An exposed beta strand poses a double chemical problem: its backbone needs hydrogen-bond partners in the right register, while the surrounding side chains need neighbours of suitable size and polarity. This site on the Saccharomyces cerevisiae protein LSM12 presented such a strand amid aromatic rings, lysines and small polar groups.

Target sequence: SVSLEQTLGFRIKVTNVLDVVTEGRLYSFNSSNNTLTIQTTKKNQSPQNFKVIKCTFIKHLEVIGDKPSFNSFKKQQIKPSYVNVERVEKLLKESVIASKKKELLRGKGVSAEGQFIFDQIFKTIGDTKWVAKDIIILDDVKVQPPYKVEDIKVLHEGSNQSITLIQRIVERSWEQLEQDDGRKGG

Starting 70-residue minibinder: QSEEEEVVEVVKEVLRQLGRLLSPRYRILRVERDEDLNRLDQVMEFGDLVVDAVADGNNFSVDVSIYKRN

In silico complex, binder last:
């Protein structure tokens, strides 16, 4: 078998475990994380496209072209970068966490009206979350599809000081939605 | 989630490999996640270059596009 480092710069054809084929020049290989970076566009094209594949998901790899004439591929093993990779990594991880938090506030398979009701409640109360298609507030109140005032349910006996506020928010939200629908009255 | 951590590691590797082409001045423009498509899109700007990395969990790969913003 041929060392992957020896194929740097060669045109290769990679078939992954799902039989998806990628062709391009082997731009880099990192043995520390076992990844290939394949340049799928010509050097001077815009946009420049690369595909990064973990070797563990590669079923077949073949060299399909002649040795490159440019020394630049031999020089493109891992090099020190002017970009502070560790700082970028930190910011990316923070952005992914923020994106995950935002996604938790988005109901899956819920109506646009339902999402609007959720957003209005969350804006005021904060401790509001999706459990399946139900809106759960303060672990004490549930609003079920179709998220009307009559769909507000109390989960526990006792003081429900928030119920009146939640009712008001839901009522105002539907008034706003019905006006945005272009209809009057109701 | 190990898939999001793998995408960050792949993007980090792209930056390491392509870093001589990129300005050290950068910002994160967008991070978008789509669980239904098992996809994570990360867009960064390095000077006048944009790096758009799209992880496709269904295809076990990350597609990276680099282009000039104008």
């Amino acid at each position: 078998s041929v060392s992957l480092e020896q194929t740097l710069g060669f045109r290769i054809k990679v078939t992954n475990v799902l039989d998806v084929v990628t062709e391009g020049r082997l731009y880099s290989f990192n043995s520390s994380n076992n990844t290939l970076t394949i340049q799928t566009t010509k050097k001077n094209q815009s946009p420049q496209n690369f595909k990064v594949i973990k070797c563990t998901f590669i079923k077949h790899l073949e060299v399909i072209g002649d040795k490159p004439s440019f020394n630049s591929f031999k020089k493109q093993q891992i090099k020190p970068s002017y970009v502070n990779v560790e700082r970028v990594e930190k910011l990316l991880k923070e952005s992914v966490i923020a994106s995950k938090k935002k996604e938790l506030l988005r109901g899956k398979g819920v109506s646009a009206e339902g999402q609007f009701i959720f957003d209005q409640i969350f804006k005021t109360i904060g401790d509001t979350k999706w459990v399946a298609k139900d809106i759960i507030i303060l672990d004490d109140v549930k609003v079920q599809p179709p998220y009307k005032v009559e769909d507000i349910k109390v989960l526990h006996e006792g003081s429900n000081q928030s119920i009146t506020l939640i009712q008001r928010i839901v009522e105002r939200s539907w008034e706003q939605l019905e006006q945005d629908d272009g209809r009057k009255g109701g | 989630q190990s898939e999001e951590e793998e995408v960050v590691e792949v993007v980090k590797e792209v930056l390491r490999q392509l870093g001589r082409l990129l300005s050290p001045r950068y910002r994160i423009l967008r991070v978008e996640r789509d669980e239904d498509l098992n996809r994570l899109d990360q867009v960064m700007e390095f000077g006048d270059l944009v790096v758009d990395a799209v992880a496709d969990g269904n295809n076990f790969s990350v597609d990276v596009s680099i282009y000039k913003r104008n």

All structures, and every gain or loss in binding, were computational predictions that no measurement confirmed.

In the starting model, the binder's fourth strand paired with target Gln48, Phe50 and Val52. Its helix lay against target Tyr27, Ser28 and Asn30 and, together with its first strand, also reached the target stretch from Val85 to Glu103. Each candidate was made from the best design so far, called the template, and compared with it.

K12M was predicted to impair binding. Lys12, in the binder's helix, had rested against target Val85 and formed a salt bridge with target Glu89. Methionine has similar reach but no charge, and it found no lasting partner. The binder shifted, also breaking the salt bridge from its Glu6 to target Lys54, so Lys12 may have helped hold the starting orientation.

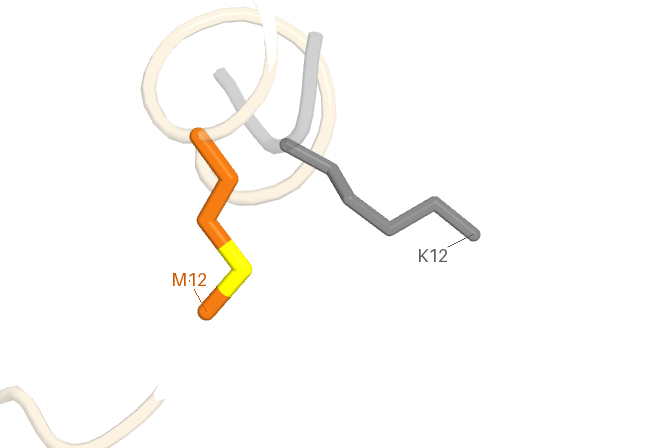
K12M, with the old binder laid onto the new pose, the old side chain gray and the new one orange; target residues, blue in close-ups, are too distant to appear here. In every panel, a dashed line is a polar contact in that particular model; the text counts only contacts that most of the models share.

R16I/R20S/V62Y was level with the template by the score and was not kept. In the binder's helix, Ile16 packed against target Lys79 and Val85, where arginine had only grazed the surface. Loop residue 20 moved from target Gln76 to Pro80 and shed a positive charge near Lys79, while binder Tyr62 added side-chain contact to its backbone pairing with target Val52. Losses elsewhere, including the salt bridge from binder Arg33 to target Glu103, may have offset these gains.

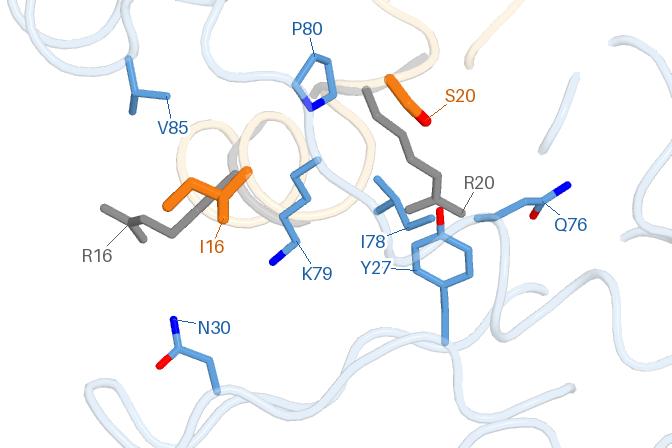
R20S and R16I, with target residues including Gln76, Lys79, Pro80 and Val85.

G19T/R20E/V64Y underperformed severely in silico, and the binder could not be placed reliably. In the template, loop residue Gly19 had skimmed target Ser81 and Val83, Arg20 had touched target Gln76, and Val64 had paired with target Phe50. Threonine might have restricted the loop, or tyrosine crowded the paired strands, but no single change could be blamed.

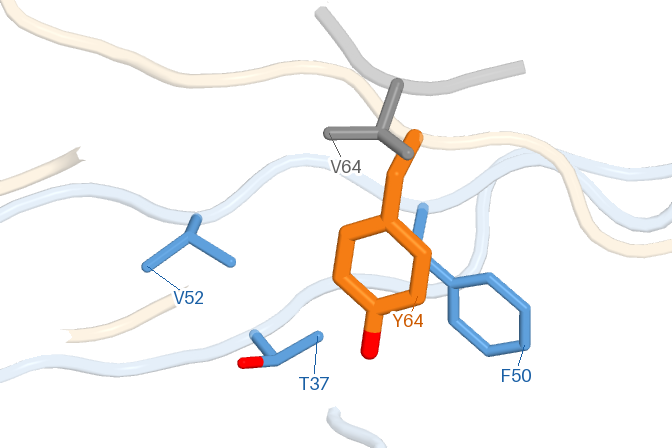
V64Y, with target Thr37, Phe50 and Val52.

E35W gave a poorer predicted binder. Glu35, in a binder loop, had sat near the like charge of target Glu103 but also formed a salt bridge with target Lys108. Tryptophan kept no consistent contact, and the pose moved. Removing the repulsion apparently did not repay the loss of the attraction.

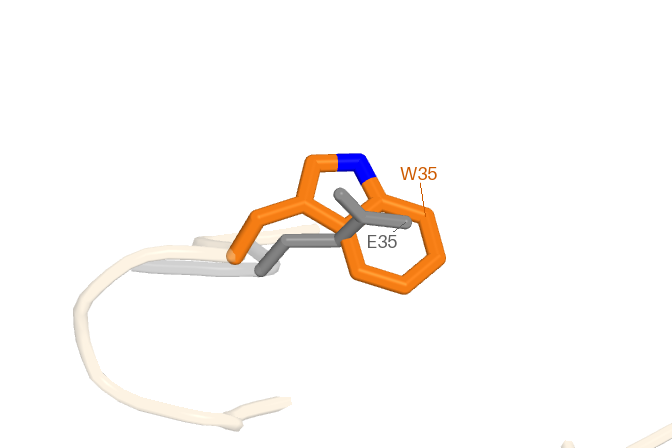
E35W, with the old binder laid onto the new pose and no target residue near enough to draw.

E6D/Q17K/R33L was far inferior by the score. The binder's helix had used Glu6 for a salt bridge to target Lys54 and Gln17 for a hydrogen bond to target Ser28, while Arg33 in its first strand had paired with target Glu103. Disturbing these polar links together may have cost too much, though no trustworthy pose emerged to show how.

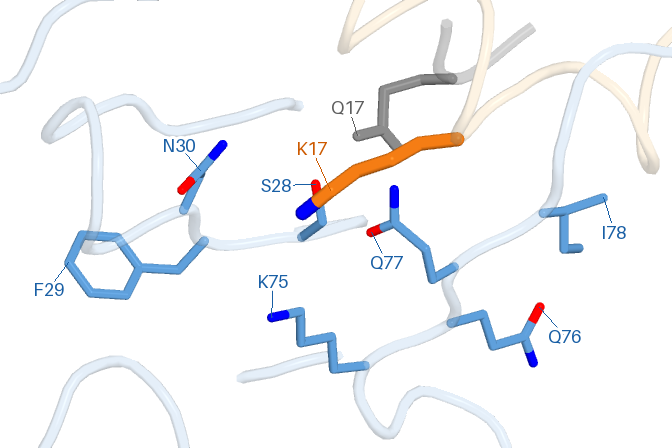
Q17K, with target residues including Ser28, Asn30, Lys75 and Gln76.

S61Y underperformed in silico, leaving the starting design as the template. Ser61, on the binder's fourth strand, had fitted against target Lys51, whereas the tyrosine variant had no dependable placement. A large ring may have been hard to accommodate at this point along the paired strands.

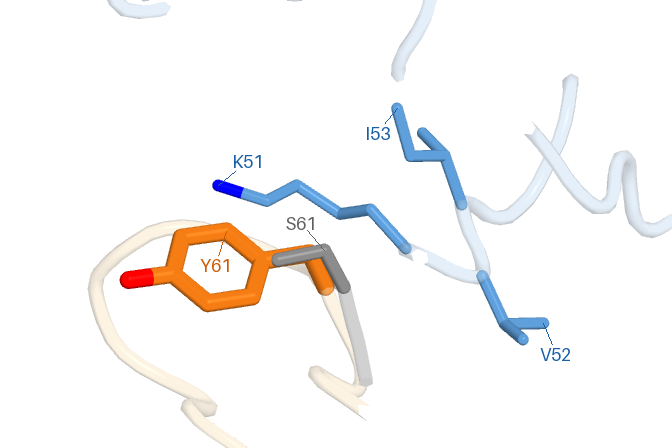
S61Y, with the old binder laid onto the new pose beside target Lys51, Val52 and Ile53.

F60G was predicted to improve binding and became the template. Binder Phe60 had packed against target Val17, Leu18 and Phe57. Glycine gave up that hydrophobic contact but made a backbone hydrogen bond with target Lys54, lengthening the strand pairing, and binder Ser61 gained contact with target Ile53. The ring had probably held the backbones apart, a reminder that a well-packed side chain can obstruct a more useful interaction.

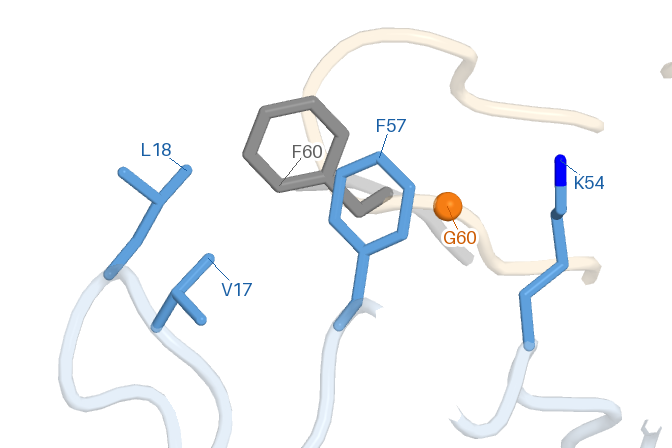
F60G, with target Val17, Leu18, Lys54 and Phe57.

L15Y/V31S/I66W left predicted binding about the same and was set aside. In the binder, helix residue Tyr15 kept leucine's contact with target Val88, first-strand Ser31 replaced packing with a hydrogen bond to target Ser95, and Trp66 added packing against target Gln48. However, binder Val10 and Leu18 lost their hold on target Val52, Tyr27 and Phe50, suggesting a roughly even trade.

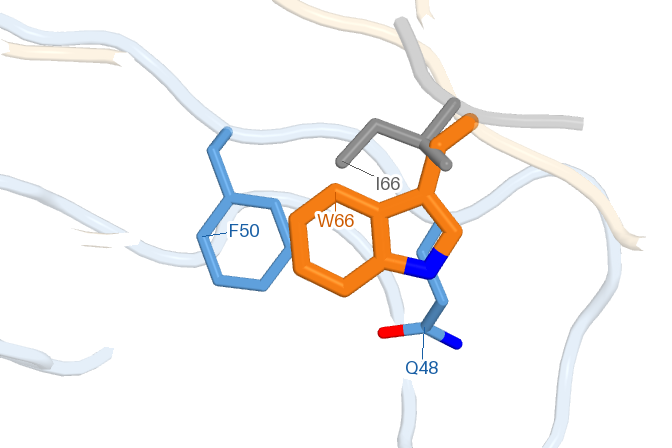
I66W, with target Gln48 and Phe50.

E6W/E13H/D63V outperformed the template in silico and replaced it. Binder Trp6 and Val63 still lay against target Lys54 and Lys51, respectively, but without the former salt bridges. Lysine's long hydrocarbon stem can suit such nonpolar neighbours. In the binder's helix, His13 kept glutamate's hydrogen bond to target Asn30 and added one to target Ser28. The pose also shifted, and the gain could not be assigned to any one change.

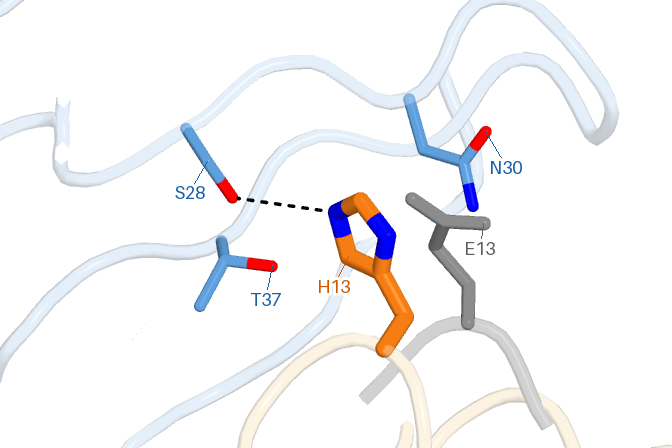
E13H, with the old binder laid onto the new pose beside target Ser28, Asn30 and Thr37.

I66V made no clear difference by the score, so isoleucine stayed. The shorter side chain lost contact with target Phe50, but the binder's strand remained hydrogen-bonded to target Gln48. Together with the earlier Trp66 candidate, this suggested some freedom in side-chain size as long as the backbone stayed paired.

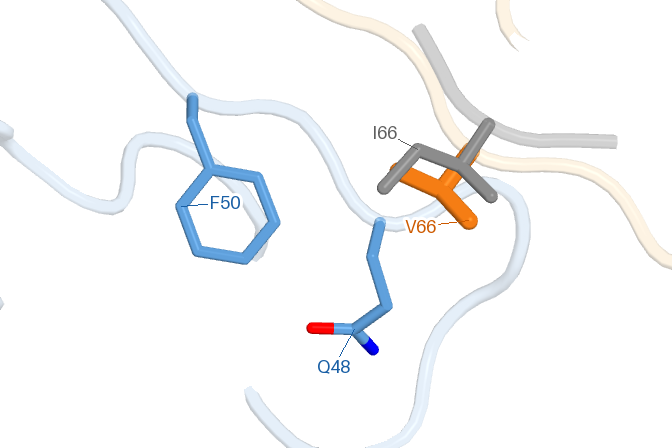
I66V, with target Gln48 and Phe50.

L18A/V63D/Y67R produced a better predicted binder and was carried forward. In the binder's helix, Leu18 had packed against target Tyr27 and Phe50, whereas Ala18 made a backbone hydrogen bond to Tyr27, perhaps because less bulk allowed a closer approach. On the binder's strand, the restored Asp63 still touched target Lys51, and Arg67 took over tyrosine's contact with target Pro47. No change was tested alone, although the result showed that a good prediction did not require Val63.

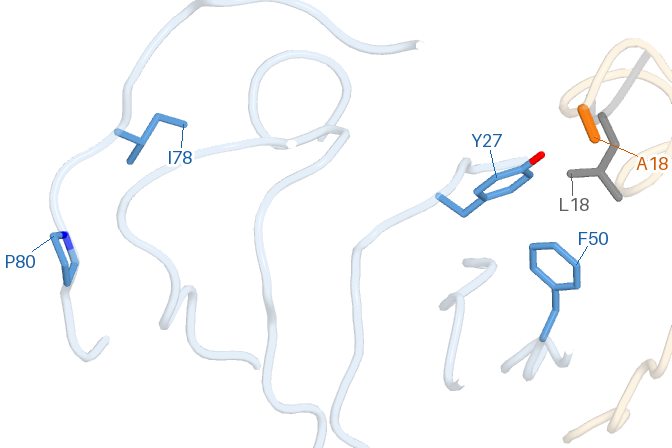
L18A, with target Tyr27, Phe50, Ile78 and Pro80.

V64F performed much like the template in silico and was not adopted. Binder Phe64 preserved the backbone pairing with target Phe50 and added packing against it, while binder Ser65 lost its hydrogen bond to target Asn49. An aromatic ring could therefore fit here in this template, which cautioned against blaming bulk alone for the earlier candidate containing V64Y.

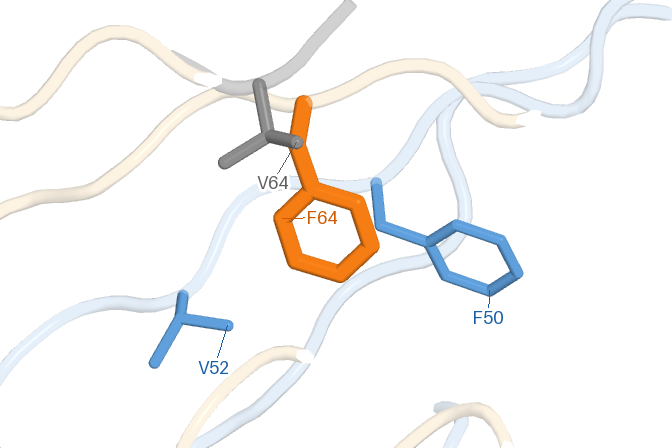
V64F, with target Phe50 and Val52.

V14I/D63E/S65R was predicted to leave binding essentially unchanged. In the binder's helix, Ile14 extended valine's contact with target Phe50 to Tyr27 and Thr37. Along its strand, Glu63 formed a salt bridge with target Lys51, and Arg65 kept the hydrogen bond to target Asn49 while reaching Pro47. The contacts did not explain why this richer interface brought no benefit, and the template stood.

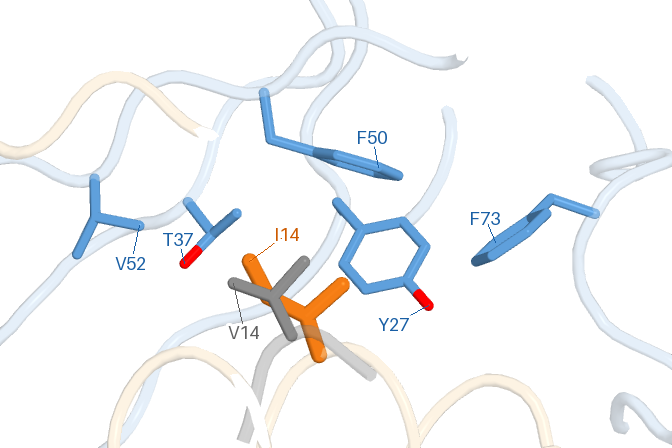
V14I, with target Tyr27, Thr37, Phe50, Val52 and Phe73.

Q17T was comparable by the score and was not retained. Gln17, in the binder's helix, had lain against target Tyr27 and Ser28. Threonine kept Tyr27 and exchanged Ser28 for target Gln76 and Ile78, so the shorter polar side chain seemed to find an equivalent fit.

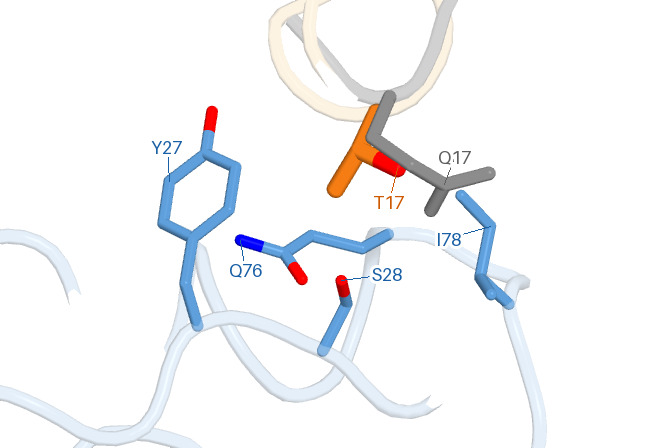
Q17T, with target Tyr27, Ser28, Gln76 and Ile78.

The best design overall carried E6W/E13H/L18A/F60G/Y67R. It was a far better predicted binder than the start, with a confidently modelled interface.

Its sequence: QSEEEWVVEVVKHVLRQAGRLLSPRYRILRVERDEDLNRLDQVMEFGDLVVDAVADGNNGSVDVSIRKRN

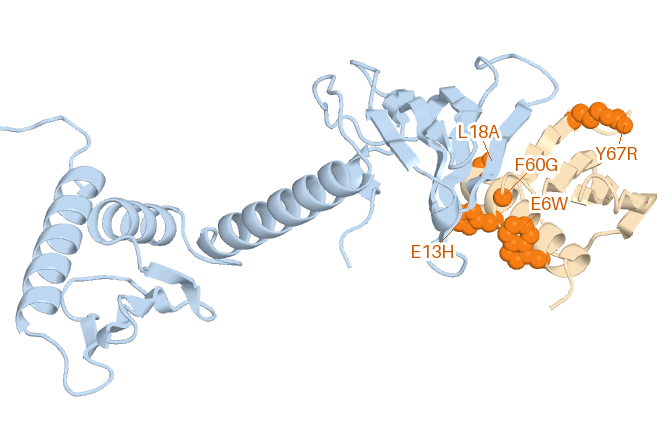
The whole final complex, with the target pale blue, the binder pale orange and the side chains that differ from the start as orange spheres.

For this target, the predictions favored an extended strand pairing, with binder positions 60, 62, 64 and 66 bonded through the backbone to target Lys54, Val52, Phe50 and Gln48. Glycine at 60 had the clearest support, while the other three accepted hydrophobic side chains of varied size. Beside them, the best binder placed a small Ser61 against target Lys51 and Ile53, polar Asn59 and Ser65 at target Asn16 and Asn49, and a long Arg67 at target Pro47. Binder position 63 tolerated either an acid or valine.

On the binder's helix, the predictions favored nonpolar Trp6, Val10 and Val14 over target Lys54, Val52 and Phe50, a hydrogen-bonding His13 near target Ser28, and glutamine or threonine at 17 with a small Ala18 beside target Tyr27. The helix changes that were kept were supported only in combination. The predictions argued against bulky rings at binder positions 60 and 61, and against giving up salt bridges without a replacement contact.